# Reading the interface between a minibinder and a fungal SH3 domain-containing protein

The starting design is a helical minibinder of 83 residues, set against an SH3 domain-containing protein from leotiomyceta. All structures and outcomes here are computed: a prediction decides each verdict, and nothing is measured in an assay.

Target sequence: MKFTTFAIATLLPLTALSAPTAEPEGALLFAPEVEGELPVLQDIKARSLEKRAITGTVTADALKHRQCPRTSCTADGQYSRGTRIQIRCFRDTDTTVVNGNPFWGKLQASGVANNNWVSLYYVTWSGGIPEC

Starting binder sequence: QLSREEKIEMLVQMVRNPRAAEQIKEAFNSSGNGREQLEFIRFIKDMIRHNSDDLDELKEEAGIPSNKELKRKLRVFLEILQQ

Computed backbone of the complex, before any changes:
């Protein structure tokens, strides 16, 4: 299913990754190697950080939002199940692992919840979240 | 939930076909499976940080003998998957 090309077979085969608005992956592979990250890759990372927050839905009855991405951090409030929240970026290092899940999301919100953190174990969403 | 073997198969396709990374990203987006997408991202990050059995298996199956070259490709895949 994920790798079927029948829907893509009706399009020109060279256009999926070479669309006019997308950076072709082949160009990244041909960029000269320099110390540190390639210039095109640095540009891709910068654009990812400018991305609008991703909407997630809370799946816990009382999901605390905290000042840092650990359960030891001060909670400034909480969300009820079904609350729609905006996730700016994720971390998976120096975080509390919740039920095997190390991911925490940094919030875009009004008031005290802004730049607070929630465990993403208790959130569902669709789409990519950039790393902070 | 993707198995280890499925993750490696997906990475082999991404290495062999430059367009596959965007296609896999779109498949995750359309499935609504953001958590699985982050777990795949973490799998890739761990391969970049460590010279693990997973990296060795990927090298063999993808036919890329250089850890440096493979990790460079994996970093590109990470950035695409985070969009």
């Amino acid at each position: 299913m994920k790798f079927t090309t029948f829907a893509i077979a009706t399009l020109l085969p060279l256009t999926a990754l070479s669309a006019p608005t997308a950076e072709p992956e082949g160009a990244l592979l041909f960029a000269p190697e320099v110390e540190g990250e390639l210039p095109v890759l640095q540009d891709i990372k910068a654009r990812s950080l400018e991305k609008r927050a991703i909407t997630g839905t809370v799946t816990a009855d009382a999901l605390k939002h905290r000042q840092c991405p650990r359960t030891s951090c001060t909670a400034d409030g909480q969300y009820s199940r079904g609350t729609r929240i905006q996730i700016r970026c994720f971390r998976d290092t120096d975080t509390t692992v919740v039920n095997g899940n190390p991911f925490w999301g940094k919030l875009q919100a009004s008031g005290v919840a802004n730049n607070n953190w929630v465990s993403l174990y208790y959130v569902t969403w669709s789409g990519g979240i950039p790393e902070c | 939930q993707l198995s280890r073997e499925e993750k490696i198969e997906m990475l082999v396709q991404m290495v062999r076909n430059p367009r596959a990374a965007e296609q896999i990203k779109e498949a995750f987006n359309s499935s609504g499976n953001g958590r699985e997408q982050l777990e795949f991202i973490r799998f890739i990050k761990d391969m970049i940080r460590h010279n693990s059995d997973d990296l060795d298996e990927l090298k063999e199956e993808a036919g890329i003998p250089s850890n440096k070259e493979l990790k460079r490709k994996l970093r590109v895949f990470l950035e695409i998957l985070q969009q």

The binder's helix 3 lies across target Phe90, Phe103 and Trp125 and forms salt bridges with target Asp92 and Glu131. Helix 5 reaches from the target's helical region around Leu28 and Leu41 to its Pro130 and Glu131. Each design is compared with the template, the best design so far. Changes always refer to binder positions.

## Design 1: Q23E/N29H

In binder helix 2, Gln23 grazes target Ala16, and the backbone of Asn29 hydrogen-bonds to target Ser126. What is the verdict on Q23E/N29H?

Prediction: Highly detrimental. The binder has no reliable placement, so the added charge and the new ring cannot be judged separately.

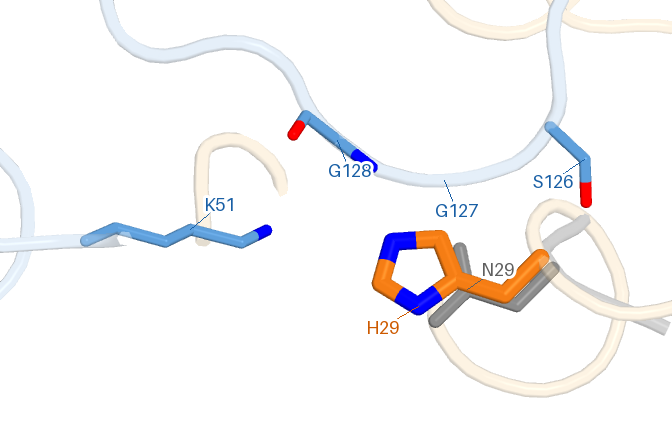
N29H near target Lys51, Ser126, Gly127 and Gly128, with the old side chain gray, the new one orange and target residues blue. In every panel, a dashed line is a polar contact in that particular model; the discussion ignores those that don't recur across predictions.

## Design 2: A20I/R42Y

Binder Ala20, in helix 2, has no steady contact. Arg42, in helix 3, forms a salt bridge and a hydrogen bond with target Asp92 and rests against Pro102 and Phe103. Does A20I/R42Y improve binding?

Prediction: No, a large regression. The pose becomes uncertain. Tyrosine cannot supply the positive charge that pairs with Asp92, a plausible cause, though A20I may contribute.

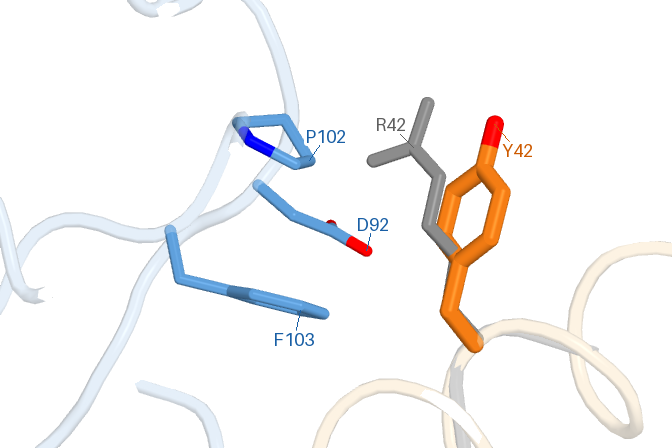
R42Y beside target Asp92, Pro102 and Phe103.

## Design 3: L38V/E79V

Binder Leu38, in helix 3, nestles against target Phe90, Phe103 and Trp125. Glu79, in helix 5, leans on target Leu41 and Lys45. Does L38V/E79V help, hurt or make no difference?

Prediction: It hurts badly. No dependable pose emerges. Valine may be too short for the aromatic patch, and it favors helices less than either old residue.

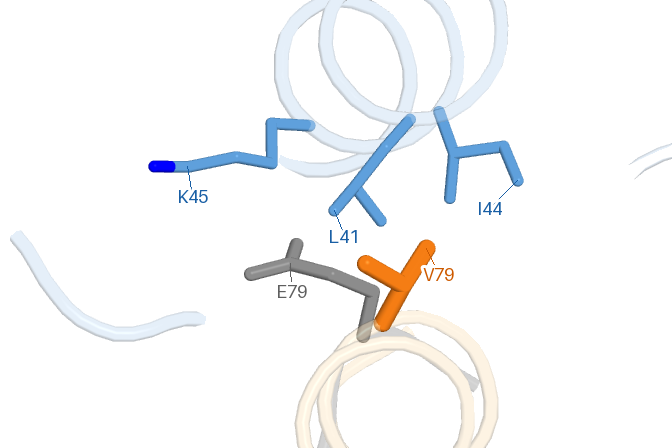
E79V beside target Leu41, Ile44 and Lys45.

## Design 4: R19N

Binder Arg19, in helix 2, has no lasting contact with the target. Does R19N weaken or strengthen the association?

Prediction: It greatly weakens it. Asn19 makes no steady contact either, but the binder shifts and its Gln82 loses a hydrogen bond to the backbone of target Glu131. The effect appears indirect.

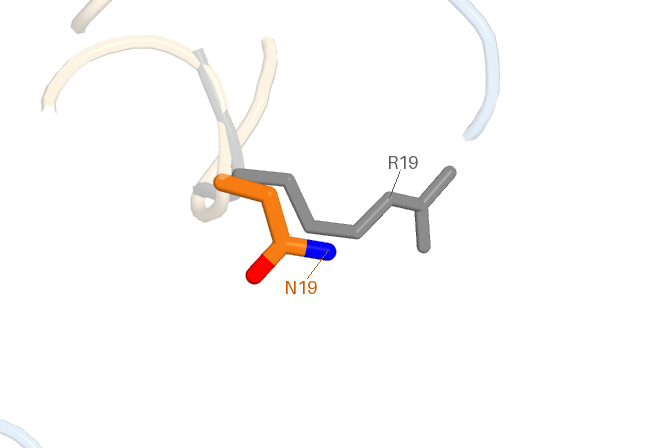
R19N, with no target residue close enough to draw.

## Design 5: R19L/Q37Y

Binder Arg19 is again replaced, together with Gln37 in helix 3, which brushes target Gly127 and Gly128. What is the verdict on R19L/Q37Y?

Prediction: Strongly detrimental. The complex is left unresolved. Both replacements of Arg19 remove its charge, which may matter, but the bulky tyrosine could also crowd the target's loop.

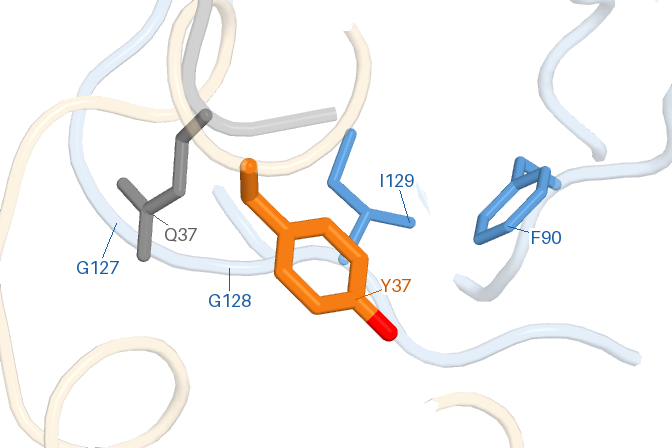
Q37Y near target Phe90, Gly127, Gly128 and Ile129.

## Design 6: Q82M

Binder Gln82, at the end of helix 5, sits against target Pro130 and hydrogen-bonds to the backbone of Glu131. Is Q82M an improvement in binding?

Prediction: No, a major regression. The binder finds no clear position. Methionine is similar in size but lacks the amide, suggesting that the hydrogen bond matters.

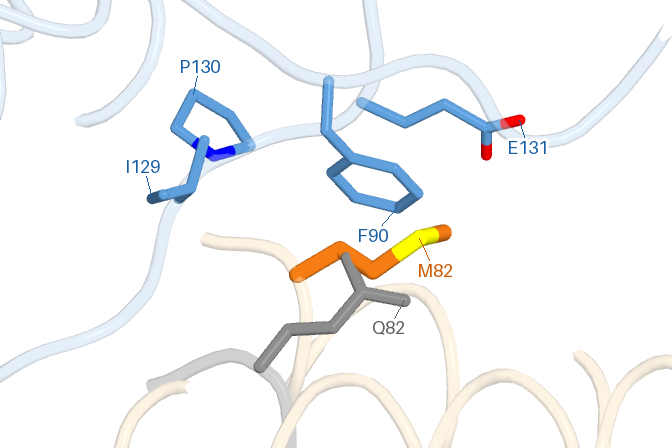
Q82M among target Phe90, Ile129, Pro130 and Glu131.

## Design 7: S31A

Binder Ser31, in helix 2, makes no consistent target contact. How does S31A rate: helpful, harmful or neutral?

Prediction: Very harmful. Removing just a hydroxyl leaves the pose in doubt, a result the contacts do not explain.

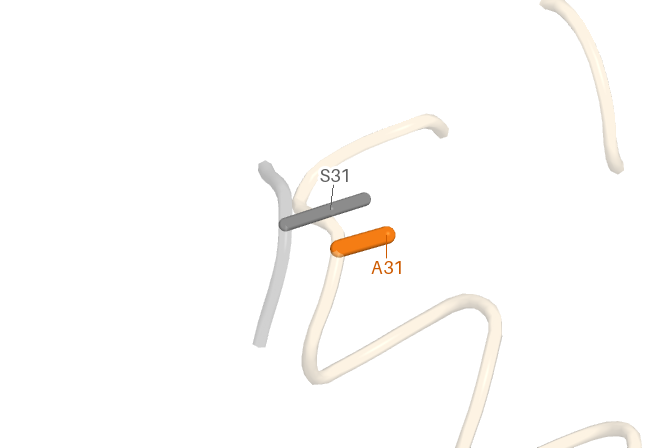
S31A, with no target residue within drawing range.

## Design 8: Q23L/R72E

Binder Gln23 lightly touches target Ala16, while Arg72, in helix 5, forms a salt bridge with target Glu33. Does Q23L/R72E weaken or strengthen the association?

Prediction: It weakens it sharply. No trustworthy arrangement appears. Reversing the charge opposite Glu33 could cause repulsion, although Q23L may share the blame.

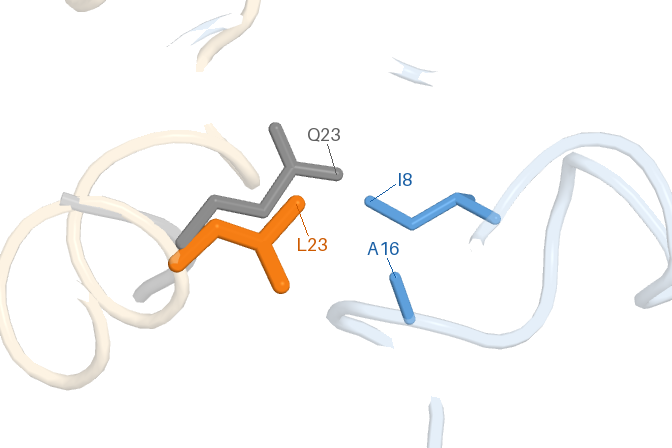
Q23L near target Ile8 and Ala16.

## Design 9: K45N/I80K

Binder Lys45, in helix 3, forms salt bridges with target Asp92 and Glu131. Ile80, in helix 5, has no steady contact. What is the verdict on K45N/I80K?

Prediction: Severely detrimental. The binder's placement is unclear. Short, neutral asparagine cannot replace those salt bridges, a likely cost that cannot be separated from I80K.

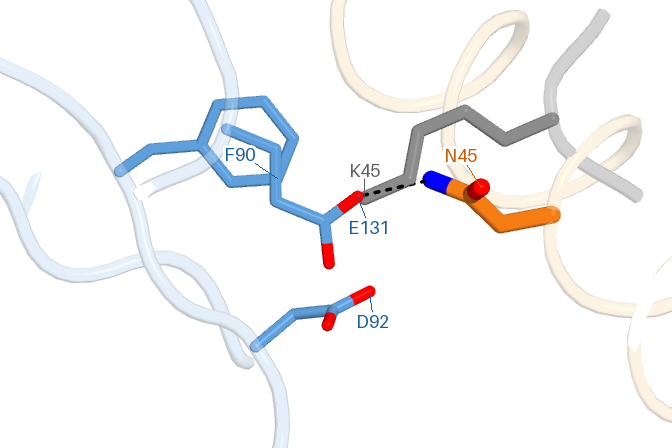
K45N beside target Phe90, Asp92 and Glu131.

## Design 10: G34A/R75Y

Binder Gly34, in helix 3, hydrogen-bonds backbone to backbone with target Trp125. Arg75, in helix 5, skims target Leu41. Does G34A/R75Y improve binding?

Prediction: No, a steep regression. The pose cannot be pinned down. Where backbones approach so closely, even a methyl group may intrude, but neither change is tested alone.

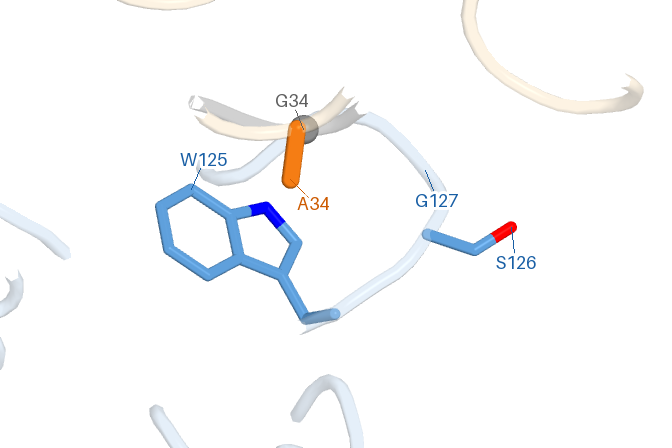
G34A beside target Trp125, Ser126 and Gly127.

## Design 11: R35Q

Binder Arg35, in helix 3, hydrogen-bonds to the backbone of target Leu120, Tyr121 and Val123. Does R35Q help, hurt or make no difference?

Prediction: It helps. Gln35 keeps the bond to Leu120, adds one to target Asn101 and lies against Trp125. The binder shifts, and its Arg42 now also packs against target Asp92. The shorter amide, which both donates and accepts hydrogen bonds, probably fits these loops more snugly. This design becomes the template.

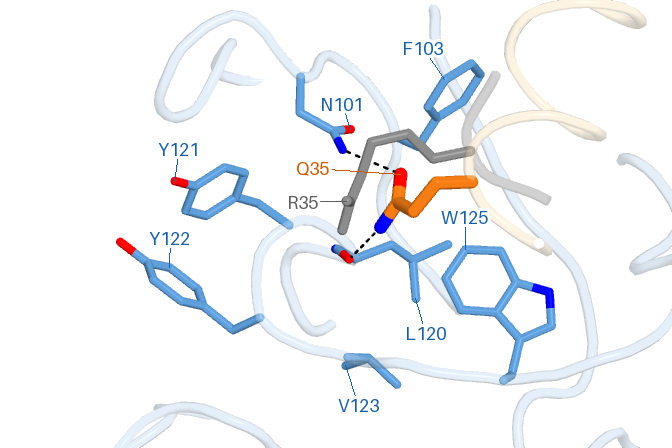
R35Q among target Asn101, Phe103, Leu120, Tyr121, Val123 and Trp125.

## Design 12: P18E

Binder Pro18, in the loop before helix 2, has no steady contact. Does P18E weaken or strengthen the association?

Prediction: It weakens it greatly. Glu18 gains no partner. As the pose moves, binder Glu79 leaves target Ile44, and binder Gln82 loses its bond to target Glu131. Proline's rigidity may help position the neighboring helices.

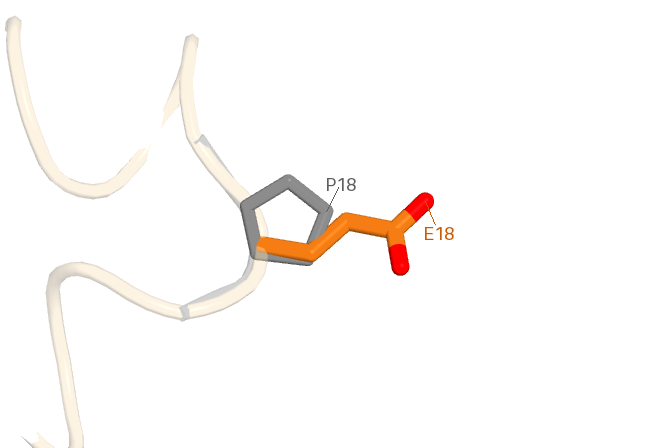
P18E, with no target residue near enough to show.

## Design 13: I41F

Binder Ile41, in helix 3, only just reaches target Phe90. What is the verdict on I41F?

Prediction: Highly detrimental. Phe41 does press against Phe90, and binder Asn29 meets target Gly127. However, in the shifted pose binder Arg42 stops packing against target Asp92, and binder Gln82 loses its hold on target Pro130 and Glu131. The larger ring seems to gain contact at its neighbors' expense.

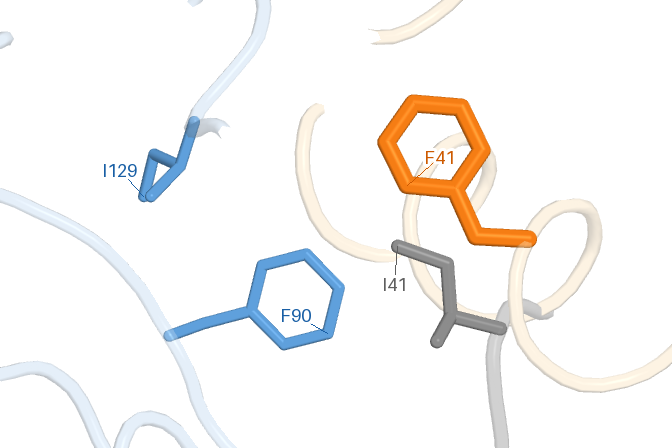
I41F beside target Phe90 and Ile129.

## Design 14: E39Y/Q83T

Binder Glu39, in helix 3, grazes target Phe103. The backbone of the binder's terminal Gln83 hydrogen-bonds to target Lys51. Is E39Y/Q83T an improvement in binding?

Prediction: No, a regression. Tyr39 rests on target Phe103 and hydrogen-bonds to the backbone of Gly100, while Thr83 trades the Lys51 bond for contact with target Ser48. The pose shifts, and binder Gln82 loses its bond to target Glu131. Losses at the tail may outweigh the new contacts, though either change could cause them.

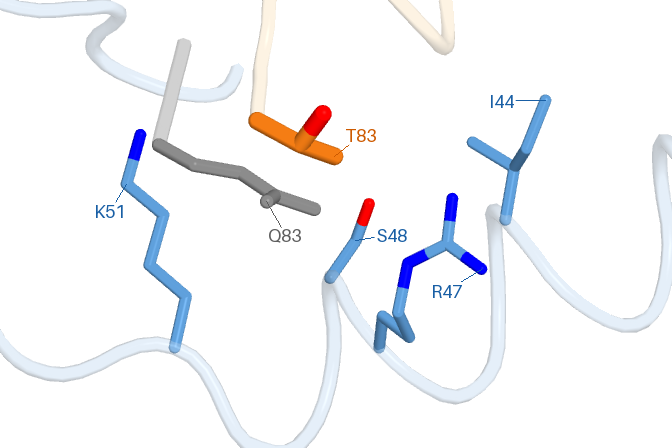
Q83T near target Ile44, Arg47, Ser48 and Lys51.

## Design 15: E39D/R72E

Binder Glu39 brushes target Phe103, and in this template Arg72 has no steady partner. How does E39D/R72E rate: helpful, harmful or neutral?

Prediction: Very harmful. Asp39 still only brushes Phe103, and Glu72 finds no partner. The binder moves, losing the hydrogen bond from its Arg42 to target Asp92 and the packing of its Gln82 on target Pro130. Extra negative charge may suit this acidic target poorly, but the cause is not isolated.

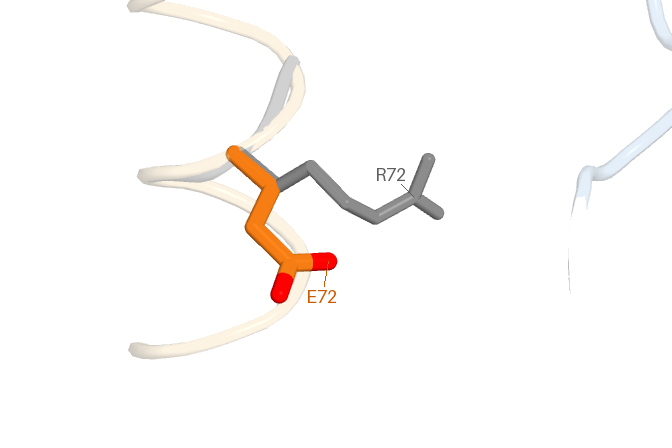
R72E, with no target residue close enough to draw.

## Design 16: Q13E/E39F

Binder Gln13, in helix 1, has no lasting contact, and Glu39 sits at the edge of target Phe103. Does Q13E/E39F weaken or strengthen the association?

Prediction: It strengthens it. Phe39 lies against target Asn101, Pro102 and Phe103, and Glu13 grazes target Ile8. In the new pose binder Ala27 meets target Leu12, although binder Glu22 nears the like-charged target Glu25. A ring plausibly suits the proline and phenylalanine surface, but Tyr39 also reaches it in a losing design, and Phe39 cannot take sole credit. Both changes join R35Q in the template.

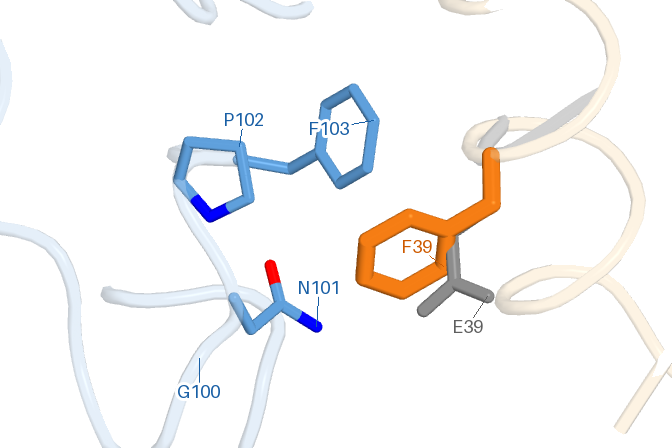
E39F beside target Gly100, Asn101, Pro102 and Phe103.

## Design 17: K73R

Binder Lys73, in helix 5, lightly touches target Leu29 and Phe30. What is the verdict on K73R?

Prediction: Neutral. Arg73 has no steady contact. A shift separates binder Glu22 from target Glu25 and binder Ala27 from target Leu12, so relieved repulsion may offset lost packing. The template keeps Lys73.

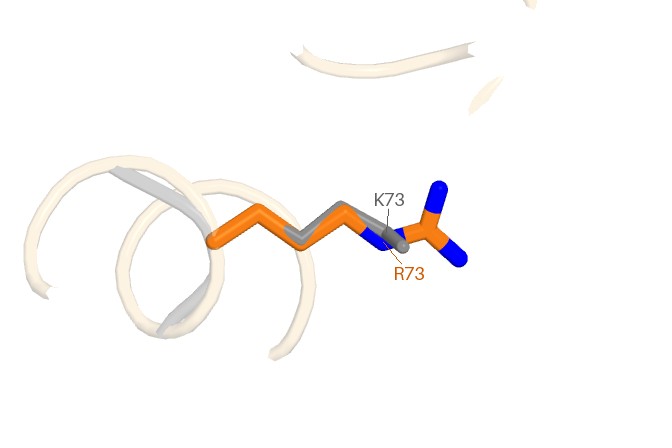
K73R, with no target residue within drawing range.

## Design 18: Q82M

In the current template, binder Gln82 still rests on target Pro130 and hydrogen-bonds to the backbone of Glu131. Does Q82M improve binding here?

Prediction: No, a large regression. Met82 packs against target Phe90, Pro130 and Glu131 without the hydrogen bond. The pose shifts: binder Gln35 loses its bond to target Asn101, and binder Glu22 and Ala27 move away from target Glu25 and Leu12. Extra packing apparently cannot replace the amide.

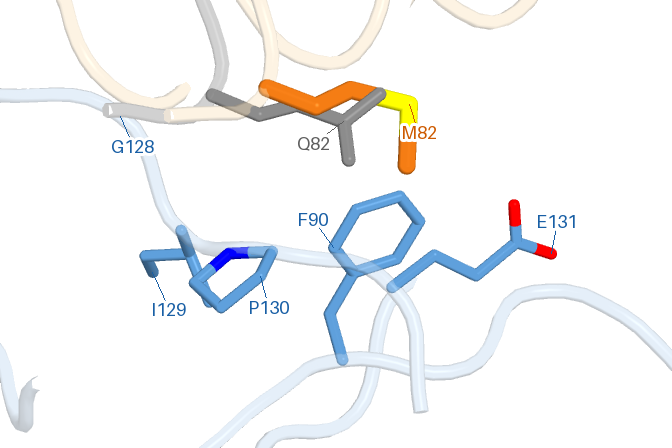
Q82M among target Phe90, Gly128, Ile129, Pro130 and Glu131.

## Design 19: E13A

Binder Glu13, in helix 1, makes only glancing contact with target Ile8. Does E13A help, hurt or make no difference?

Prediction: It hurts badly. Ala13 has no steady contact, and the binder shifts. Its Ala27 swaps target Leu12 for Phe6, its Glu22 leaves target Glu25, and its Gln82 loses the bond to target Glu131. Glu13 seems to support the pose, though its slight contact does not explain how.

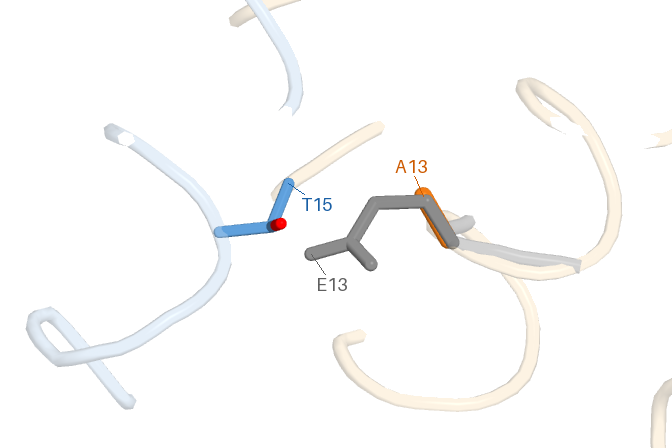
E13A near target Thr15.

## The overall best design

Design 16, carrying Q13E/R35Q/E39F, is predicted to bind far better than the starting design, with a confidently modelled interface.

Final binder sequence: QLSREEKIEMLVEMVRNPRAAEQIKEAFNSSGNGQEQLFFIRFIKDMIRHNSDDLDELKEEAGIPSNKELKRKLRVFLEILQQ

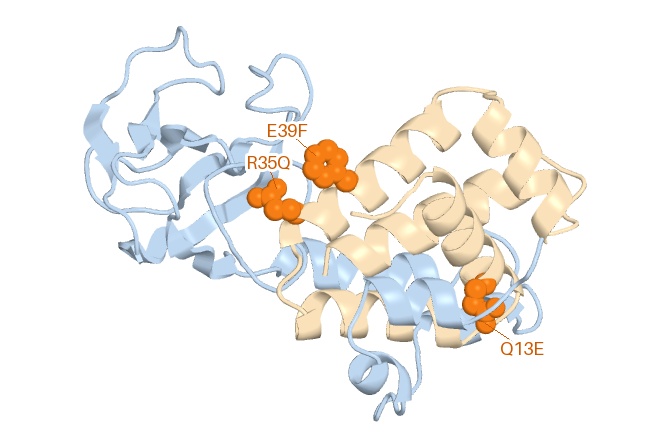
The final complex, with the target pale blue, the binder pale orange and the side chains that differ from the start as orange spheres.

## What this target wants from a binder

The predictions favor an interface centered on binder helix 3. Gly34 approaches the backbone of target Trp125, Gln35 offers an amide to target Asn101 and the backbone of Leu120 and Val123, and Leu38 fills the target's aromatic patch. Phe39 covers target Pro102 and Phe103, while Arg42 and Lys45 supply long, positive side chains for the target's Asp92 and Glu131 pair. Among these positions, only 35 is tested by a single change.

In helix 5, the predictions favor glutamine at 82, whose bond to the backbone of target Glu131 disappears in many losing designs. In the final model, binder Val76 and Phe77 add hydrophobic contact with target Leu29, and binder Arg72 pairs with target Glu33.

The predictions argue against a bulky ring at binder position 41, methionine at 82 and, less certainly, negative charge at 72. They also favor keeping binder Glu13, Pro18, Arg19 and Ser31: a residue with little or no target contact can still be costly to change.